Designing a minibinder against a DUF427 domain-containing protein

This site posed a problem of mixed chemistry. Aromatic side chains sat among acids, lysines and loop backbone, so a binder had to cover greasy surface without stranding the polar groups beside it. The target was a DUF427 domain-containing protein, possibly just one domain of it, and the binder had 94 residues. Every structure and binding outcome here came from computation, with nothing measured.

Target sequence: MSRLIRVTLNDTLIAESNQTKSIEGNYYFPPDSIVKEHYVSSDTISHCSWKGKANYYTICGEKDVAWYYSDPLEKAKDIKGYVAFYKGKVDIEETAATS

Starting binder: GPAAAVEKLNEEEFIQNLFDFLKVFAKDEGFSEEEKREIAEELFEYFKKEFGENFLEVYNEAMAEQQKKPLSPDLFSDIQALYAEKLIEEWKKR

Predicted complex (target, then binder):
Amino acid sequence: MSRLIRVTLNDTLIAESNQTKSIEGNYYFPPDSIVKEHYVSSDTISHCSWKGKANYYTICGEKDVAWYYSDPLEKAKDIKGYVAFYKGKVDIEETAATS
Amino acid sequence: GPAAAVEKLNEEEFIQNLFDFLKVFAKDEGFSEEEKREIAEELFEYFKKEFGENFLEVYNEAMAEQQKKPLSPDLFSDIQALYAEKLIEEWKKR
Repeated sequence: MSRLIRVTLNDTLIAESNQTKSIEGNYYFPPDSIVKEHYVSSDTISHCSWKGKANYYTICGEKDVAWYYSDPLEKAKDIKGYVAFYKGKVDIEETAATS
Repeated sequence: GPAAAVEKLNEEEFIQNLFDFLKVFAKDEGFSEEEKREIAEELFEYFKKEFGENFLEVYNEAMAEQQKKPLSPDLFSDIQALYAEKLIEEWKKR
């Protein structure tokens, strides 16, 4: 049974998936599981030595709430385009999914 | 906000995060799930040796400061990867 993970920001649903990957205490959401109309690309970037360059999203007017790796390094290729959220800036709920 | 009140990790939760990291970072190294869990436990002990017995408390305080000013999500990831690579190479020789 995969768990359904939902992310809300100020009660607005911004992502939902039962196919997330857990890395370093963060849920990484498939790119097709985000509610894209709430997302705006940010000019903020950062770098990870084994995942590569991170790009960021502003969501519902909140700056740099989430990050993703559009062209990850080899060890992180399976999360290409997956989106993770700062746990202090969003509300994350997990429930048991029914299959 | 108080909605994210569960911010501090205990040792078991931290080791679980290391295990989850190794599932991705070391996926092609041929280790069993049991071996990855053992590596995660050794990596935590390595961090305590290198950064002090209060490492987890310092880590938890650093993570809590993200709410005041966003830190790169990868600051600790880089350090973790460096130490994990060394430990993985040692395990390959066993």

In the starting model, Phe21, Val24 and Phe25 of the binder's first helix lay against target Trp50. Binder Asp74, Ser77, Asp78 and Gln80 made polar contacts nearby, and a binder loop reached target Trp67 and Tyr86. All substitutions were in the binder, each mutant being built on the best design so far and compared with it.

With D20T, predicted affinity stayed about where it was. Binder Asp20, in the first helix, had rested against target Ser22, whereas threonine only grazed Ser22 and Glu24. That packing apparently mattered little, and the starting design was retained.

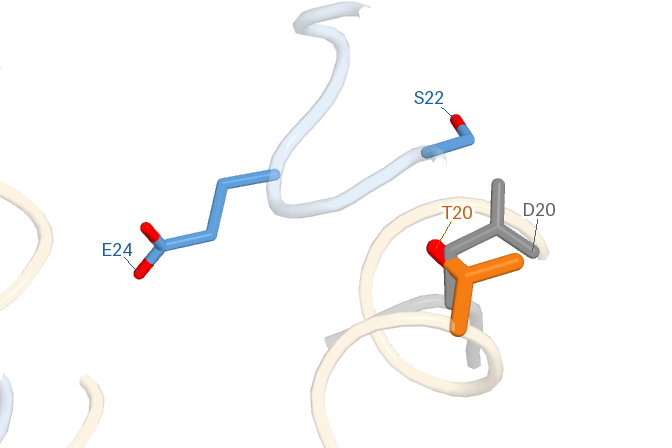
D20T near target Ser22 and Glu24, with the old side chain gray, the new one orange and target residues blue. Dashes in these pictures mark polar contacts in a single prediction; some don't hold up in repeat predictions, and the text doesn't count them.

N17Q made the modelled interaction stronger. Binder Asn17, also in the first helix, had hardly reached target Glu24 and Gly25. Glutamine lay against both and hydrogen-bonded to the Gly25 backbone, probably because its extra methylene brought the amide within range. This became the best design so far.

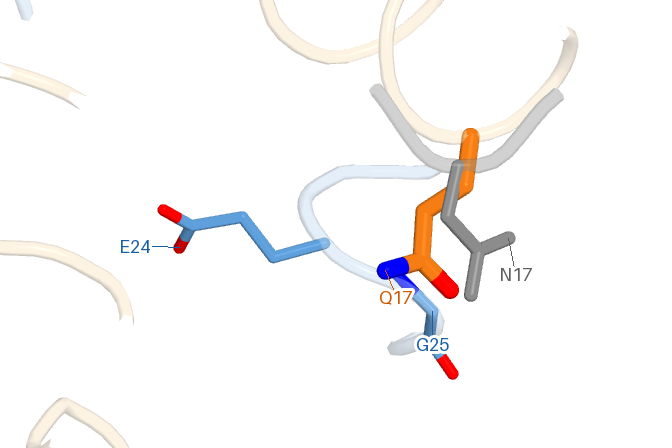
N17Q beside target Glu24 and Gly25.

D20Y/K27H was expected to impair engagement with the target. Tyrosine only brushed target Ser22, and histidine lost the salt bridge that binder loop residue Lys27 had made with target Asp78. A shorter, mostly neutral side chain is a poor replacement for lysine there, but neither substitution was tested alone.

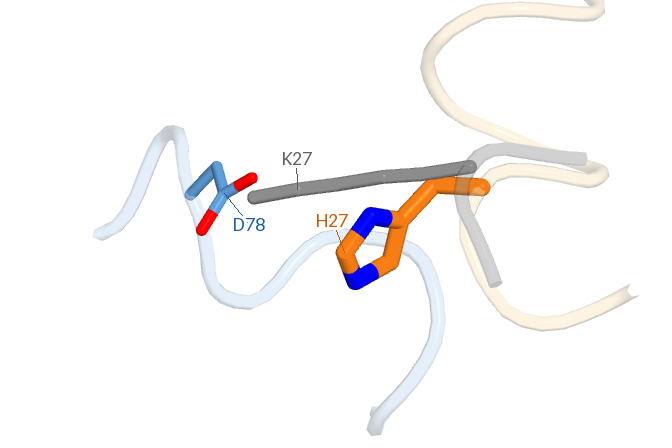
K27H with target Asp78.

The L71V/D78V mutant's affinity was estimated to be lower than that of the best design so far. Valine at binder loop position 71 kept the backbone hydrogen bond to target Tyr86. Valine at 78, in the fourth helix, still touched target Ser49 but could not reproduce aspartate's hydrogen bonds to its side chain and backbone. That loss was a plausible cause, though the pair was not separated.

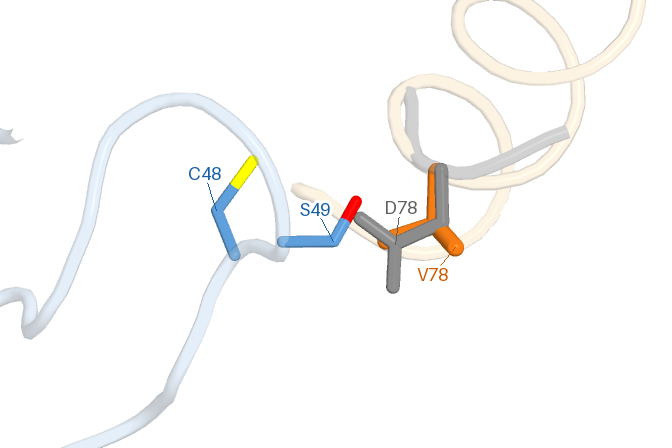
D78V next to target Cys48 and Ser49.

After V24L/F25T, computed affinity was much lower. Leucine kept the contacts of binder Val24 with target Ile23 and Trp50 and also reached target Asp78. Threonine still touched Trp50 but lost the packing and backbone hydrogen bond of binder Phe25 with target Lys75. The salt bridge from binder Glu29 to Lys75 went too, suggesting that the pair disturbed this whole edge.

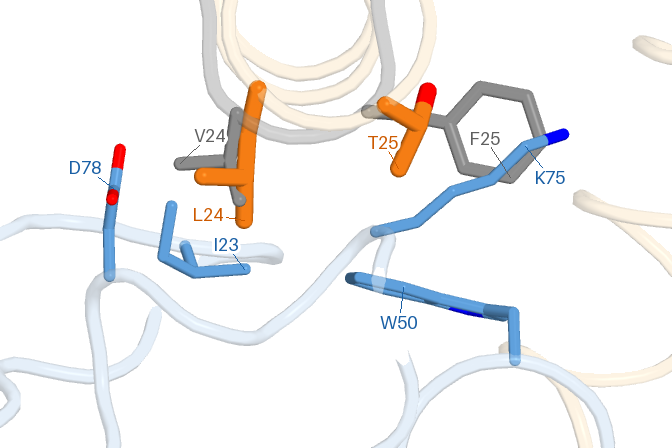
V24L/F25T among target Ile23, Trp50, Lys75 and Asp78.

With A3G in place, predicted binding was about the same. Near the binder's N-terminus, alanine had skimmed target Lys87, and glycine made similarly faint contact with Lys87, Gly88, Val90 and Asp91. The substitution was not kept.

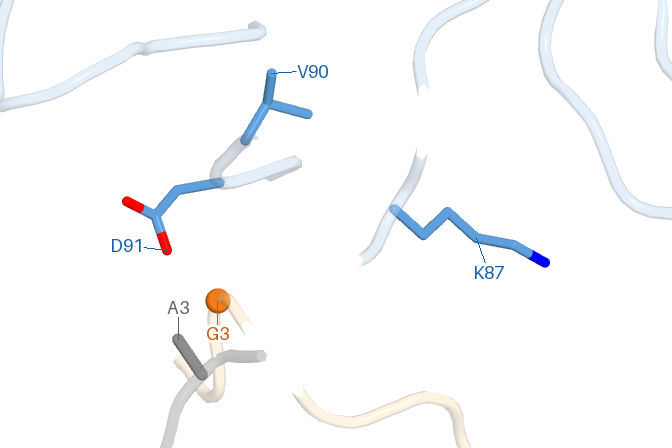
A3G near target Lys87, Val90 and Asp91.

With F25L, modelled affinity fell sharply. Leucine still lay against target Trp50 and Lys75 and preserved the backbone hydrogen bond, so the contacts alone did not explain the drop. A flat aromatic ring may cover the indole and the lysine's aliphatic stem better than a branched side chain can, which would also fit the threonine mutant.

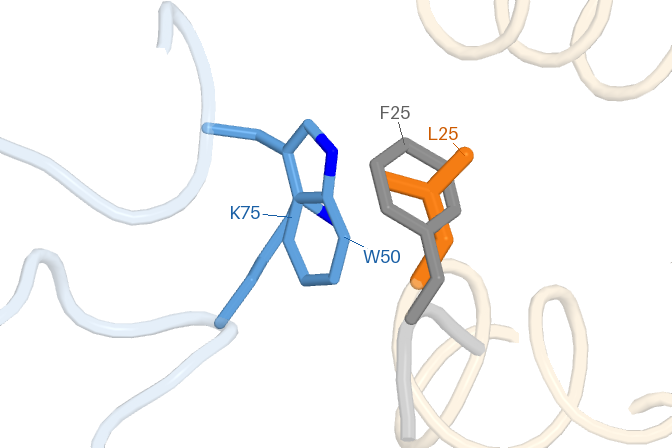
F25L against target Trp50 and Lys75.

F21G/Q67E made the predicted interaction weaker. Glycine gave up the packing of binder Phe21 on target Glu24 and Trp50. Glutamate, in the binder's third helix, kept contact with target Lys87 and added a hydrogen bond to the Gly88 backbone. Elsewhere, binder Leu71, Ser77 and Gln80 each lost a hydrogen bond. Removing the ring may have loosened the interface, though both substitutions could have contributed.

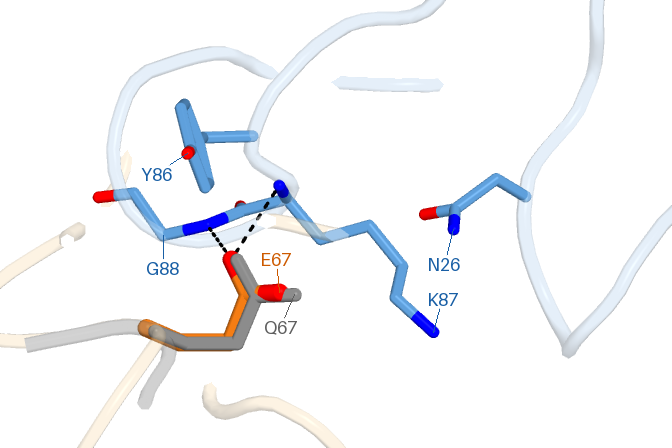
Q67E with target Asn26, Tyr86, Lys87 and Gly88.

Q17R was expected to leave engagement roughly unchanged. Arginine still lay against target Gly25, but lost the hydrogen bond and brought positive charge near target Lys87. New contacts, including a salt bridge from binder Glu7 to Lys87, may have compensated. Glutamine stayed.

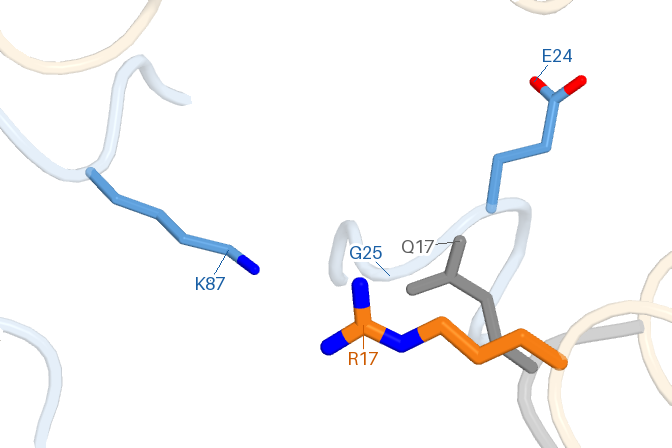
Q17R near target Glu24, Gly25 and Lys87.

The L71A mutant's affinity was estimated to be close to that of the best design so far. Like leucine and valine, alanine bonded to target Tyr86 through the binder's main chain, so the side chain seemed largely dispensable. This also cast more suspicion on D78V in the earlier pair. Leucine was retained.

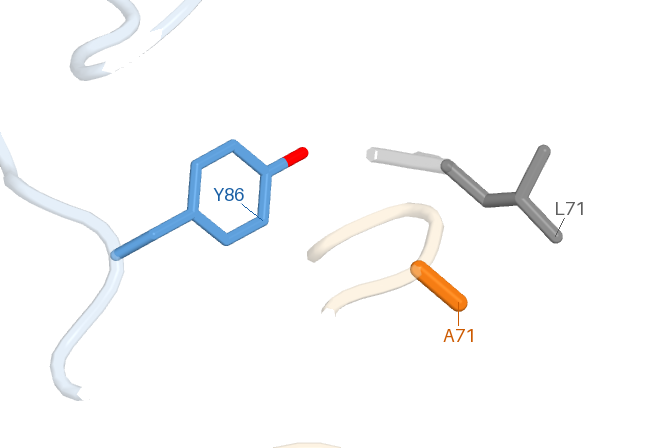
L71A beside target Tyr86.

After F21I, computed affinity was far lower. Isoleucine touched target Glu24 but no longer Trp50. Binder Gln17 and Phe25 lost their hydrogen bonds to the target, and binder Val24 left target Ile23. The phenyl ring probably helped seat the whole first helix, although the contacts did not reveal why this mutant fared worse than the glycine-containing pair.

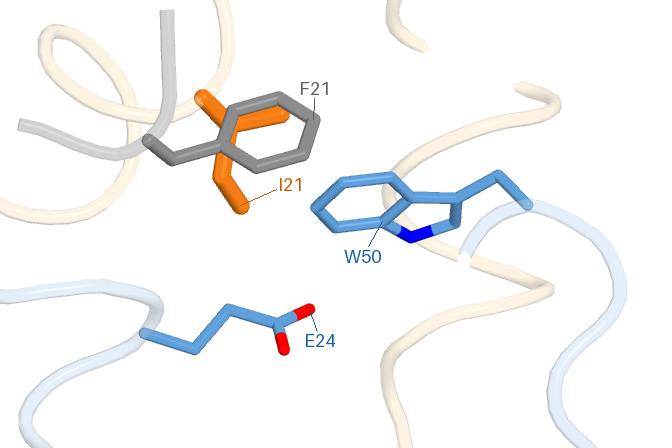
F21I with target Glu24 and Trp50.

With Q17F in place, predicted binding was weaker. Phenylalanine rested on target Glu24 but lost both the packing and the hydrogen bond at Gly25. A rigid, nonpolar ring seemed less suited to this polar loop than flexible glutamine or arginine.

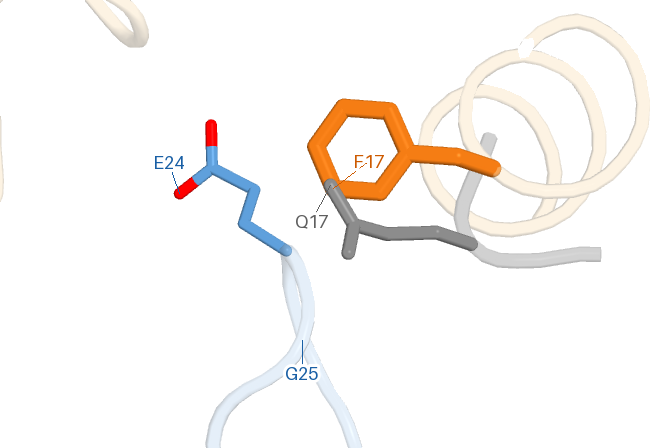
Q17F beside target Glu24 and Gly25.

With A4N, modelled affinity held about steady. Binder Ala4 had made no consistent contact, and asparagine merely brushed target Lys87, Val90, Asp91 and Ile92. This N-terminal position appeared peripheral, and the substitution was left behind.

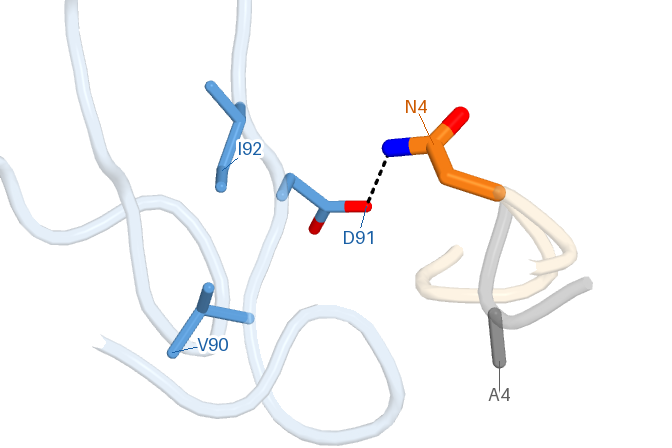
A4N near target Val90, Asp91 and Ile92, with the old binder overlaid on the new pose.

Q17A made the computed interaction much weaker. Alanine had no lasting contact with the target, forfeiting everything glutamine did at target Glu24 and Gly25. Taken together, the variants at binder position 17 suggested a need for both reach and polarity, as the two best were long, polar side chains that lay against Gly25.

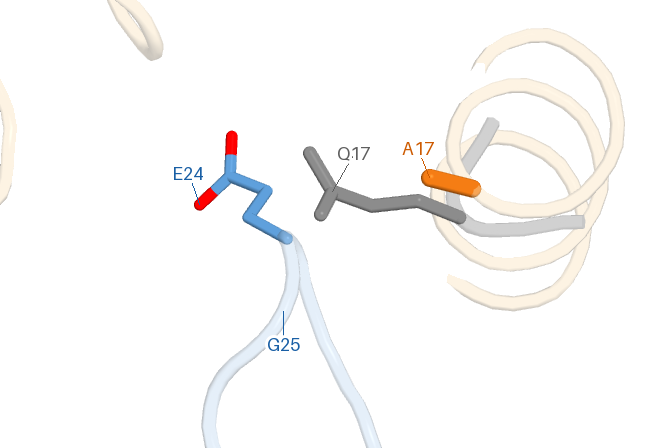
Q17A with target Glu24 and Gly25.

F25A/D28P was expected to impair engagement severely. No reliable bound arrangement emerged, so the new contacts could not be read. Alanine removed the ring that had lain against target Trp50 and Lys75, while proline replaced a binder loop aspartate near the like-charged target Glu74. The result agreed with the other replacements of binder Phe25, but proline may also have distorted the loop.

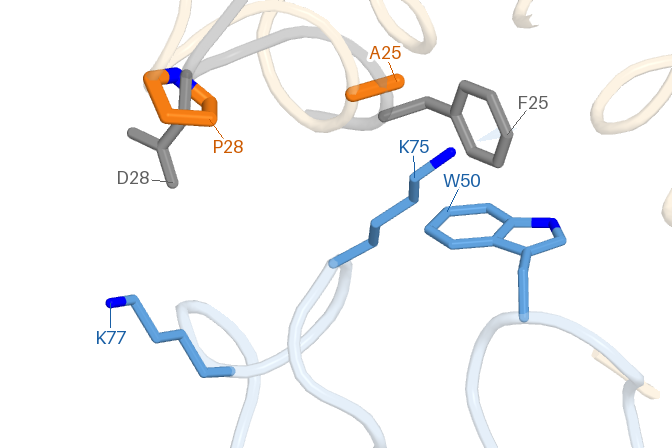
F25A/D28P with target Trp50, Lys75 and Lys77.

The P73V/S77I mutant's affinity was estimated to be lower than that of the best design so far. Valine lost the contact of binder loop residue Pro73 with target Trp67. In the fourth helix, isoleucine only pressed against target Glu24, where serine had hydrogen-bonded to Glu24, Trp50 and Lys51. The binder also shifted and lost its hydrogen bonds to target Tyr86 and Lys87, so the cost could not be assigned to either substitution.

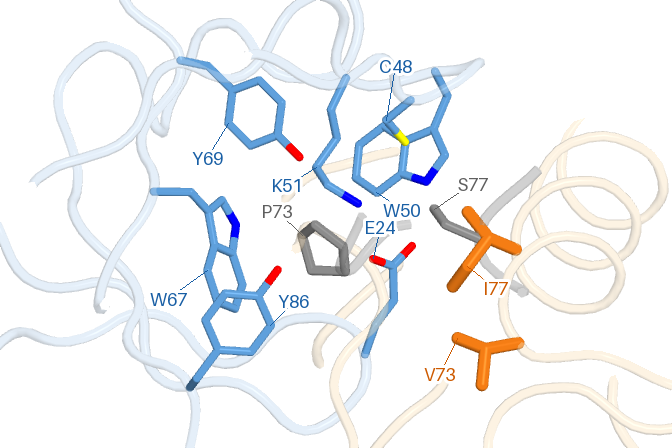
P73V/S77I among target Glu24, Cys48, Trp50, Lys51, Trp67, Tyr69 and Tyr86.

After S77R, predicted affinity was much lower. Arginine touched target Glu24 and bonded to its backbone, but lost serine's bonds to Trp50 and Lys51. Binder Pro73 also left target Trp67, and binder Asp74 lost its bond to target Tyr69. As with isoleucine, the likely trouble was too much bulk in a space suited to a small hydroxyl.

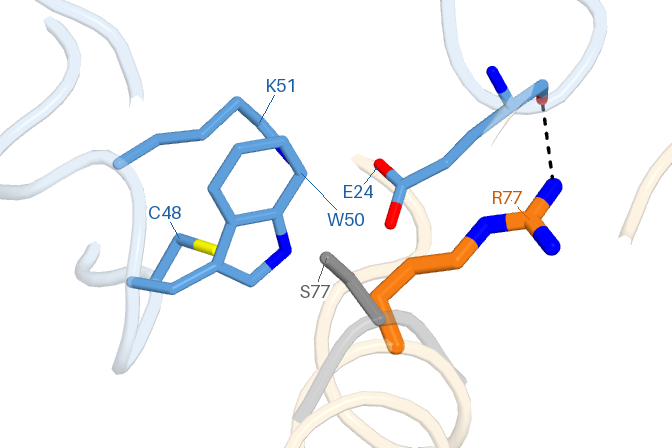
S77R with target Glu24, Cys48, Trp50 and Lys51.

With A3G/P70G in place, modelled binding was stronger, and both substitutions were kept. Binder Gly3 made no regular contact. In the loop after the third helix, binder Pro70 had only grazed target Lys89, whereas glycine formed a backbone hydrogen bond to target Tyr86. Binder Gln67 also gained bonds to target Asn26 and the Gly88 backbone. Glycine offers flexibility and an amide hydrogen that proline lacks, which may have let the loop settle closer. Since A3G alone had changed little, P70G was the likelier contributor, though it was never tried by itself.

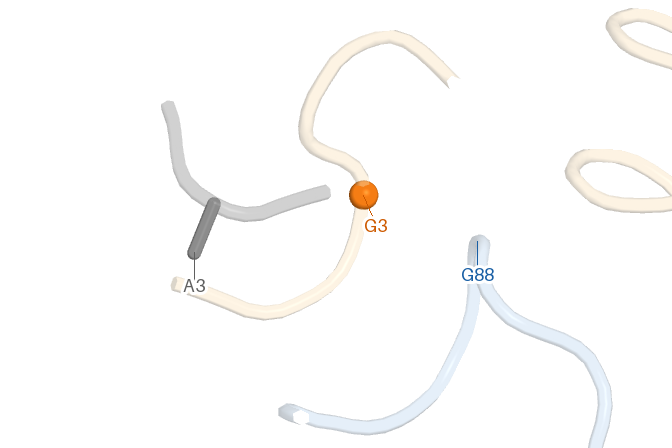
A3G near target Gly88, with the old binder overlaid on the new pose.

The best design overall therefore carried A3G/N17Q/P70G. It was predicted to bind far better than the starting design, and its interface was modelled with confidence.

Final binder: GPGAAVEKLNEEEFIQQLFDFLKVFAKDEGFSEEEKREIAEELFEYFKKEFGENFLEVYNEAMAEQQKKGLSPDLFSDIQALYAEKLIEEWKKR

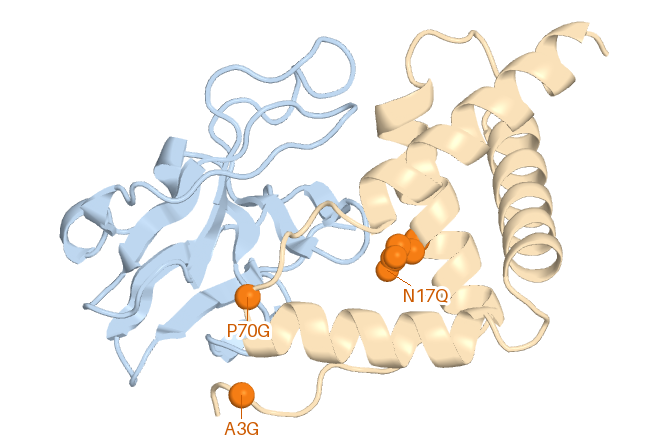
The final complex, with the target pale blue, the binder pale orange and side chains that differ from the start as orange spheres.

For this target, the predictions favored aromatic rings at binder positions 21 and 25 against target Trp50, a small hydroxyl at 77 between target Glu24, Trp50 and Lys51, and a long polar side chain at 17 reaching target Gly25. With less certainty, because the evidence came from paired substitutions, they favored binder Gly70 beside target Tyr86, binder Lys27 opposite target Asp78, and binder Asp78 bonded to target Ser49. Binder positions 3, 4, 20 and 71 tolerated the modest changes tried singly. The clearest things to avoid were aliphatic replacements for either phenylalanine, bulk at 77, and a short or nonpolar side chain at 17.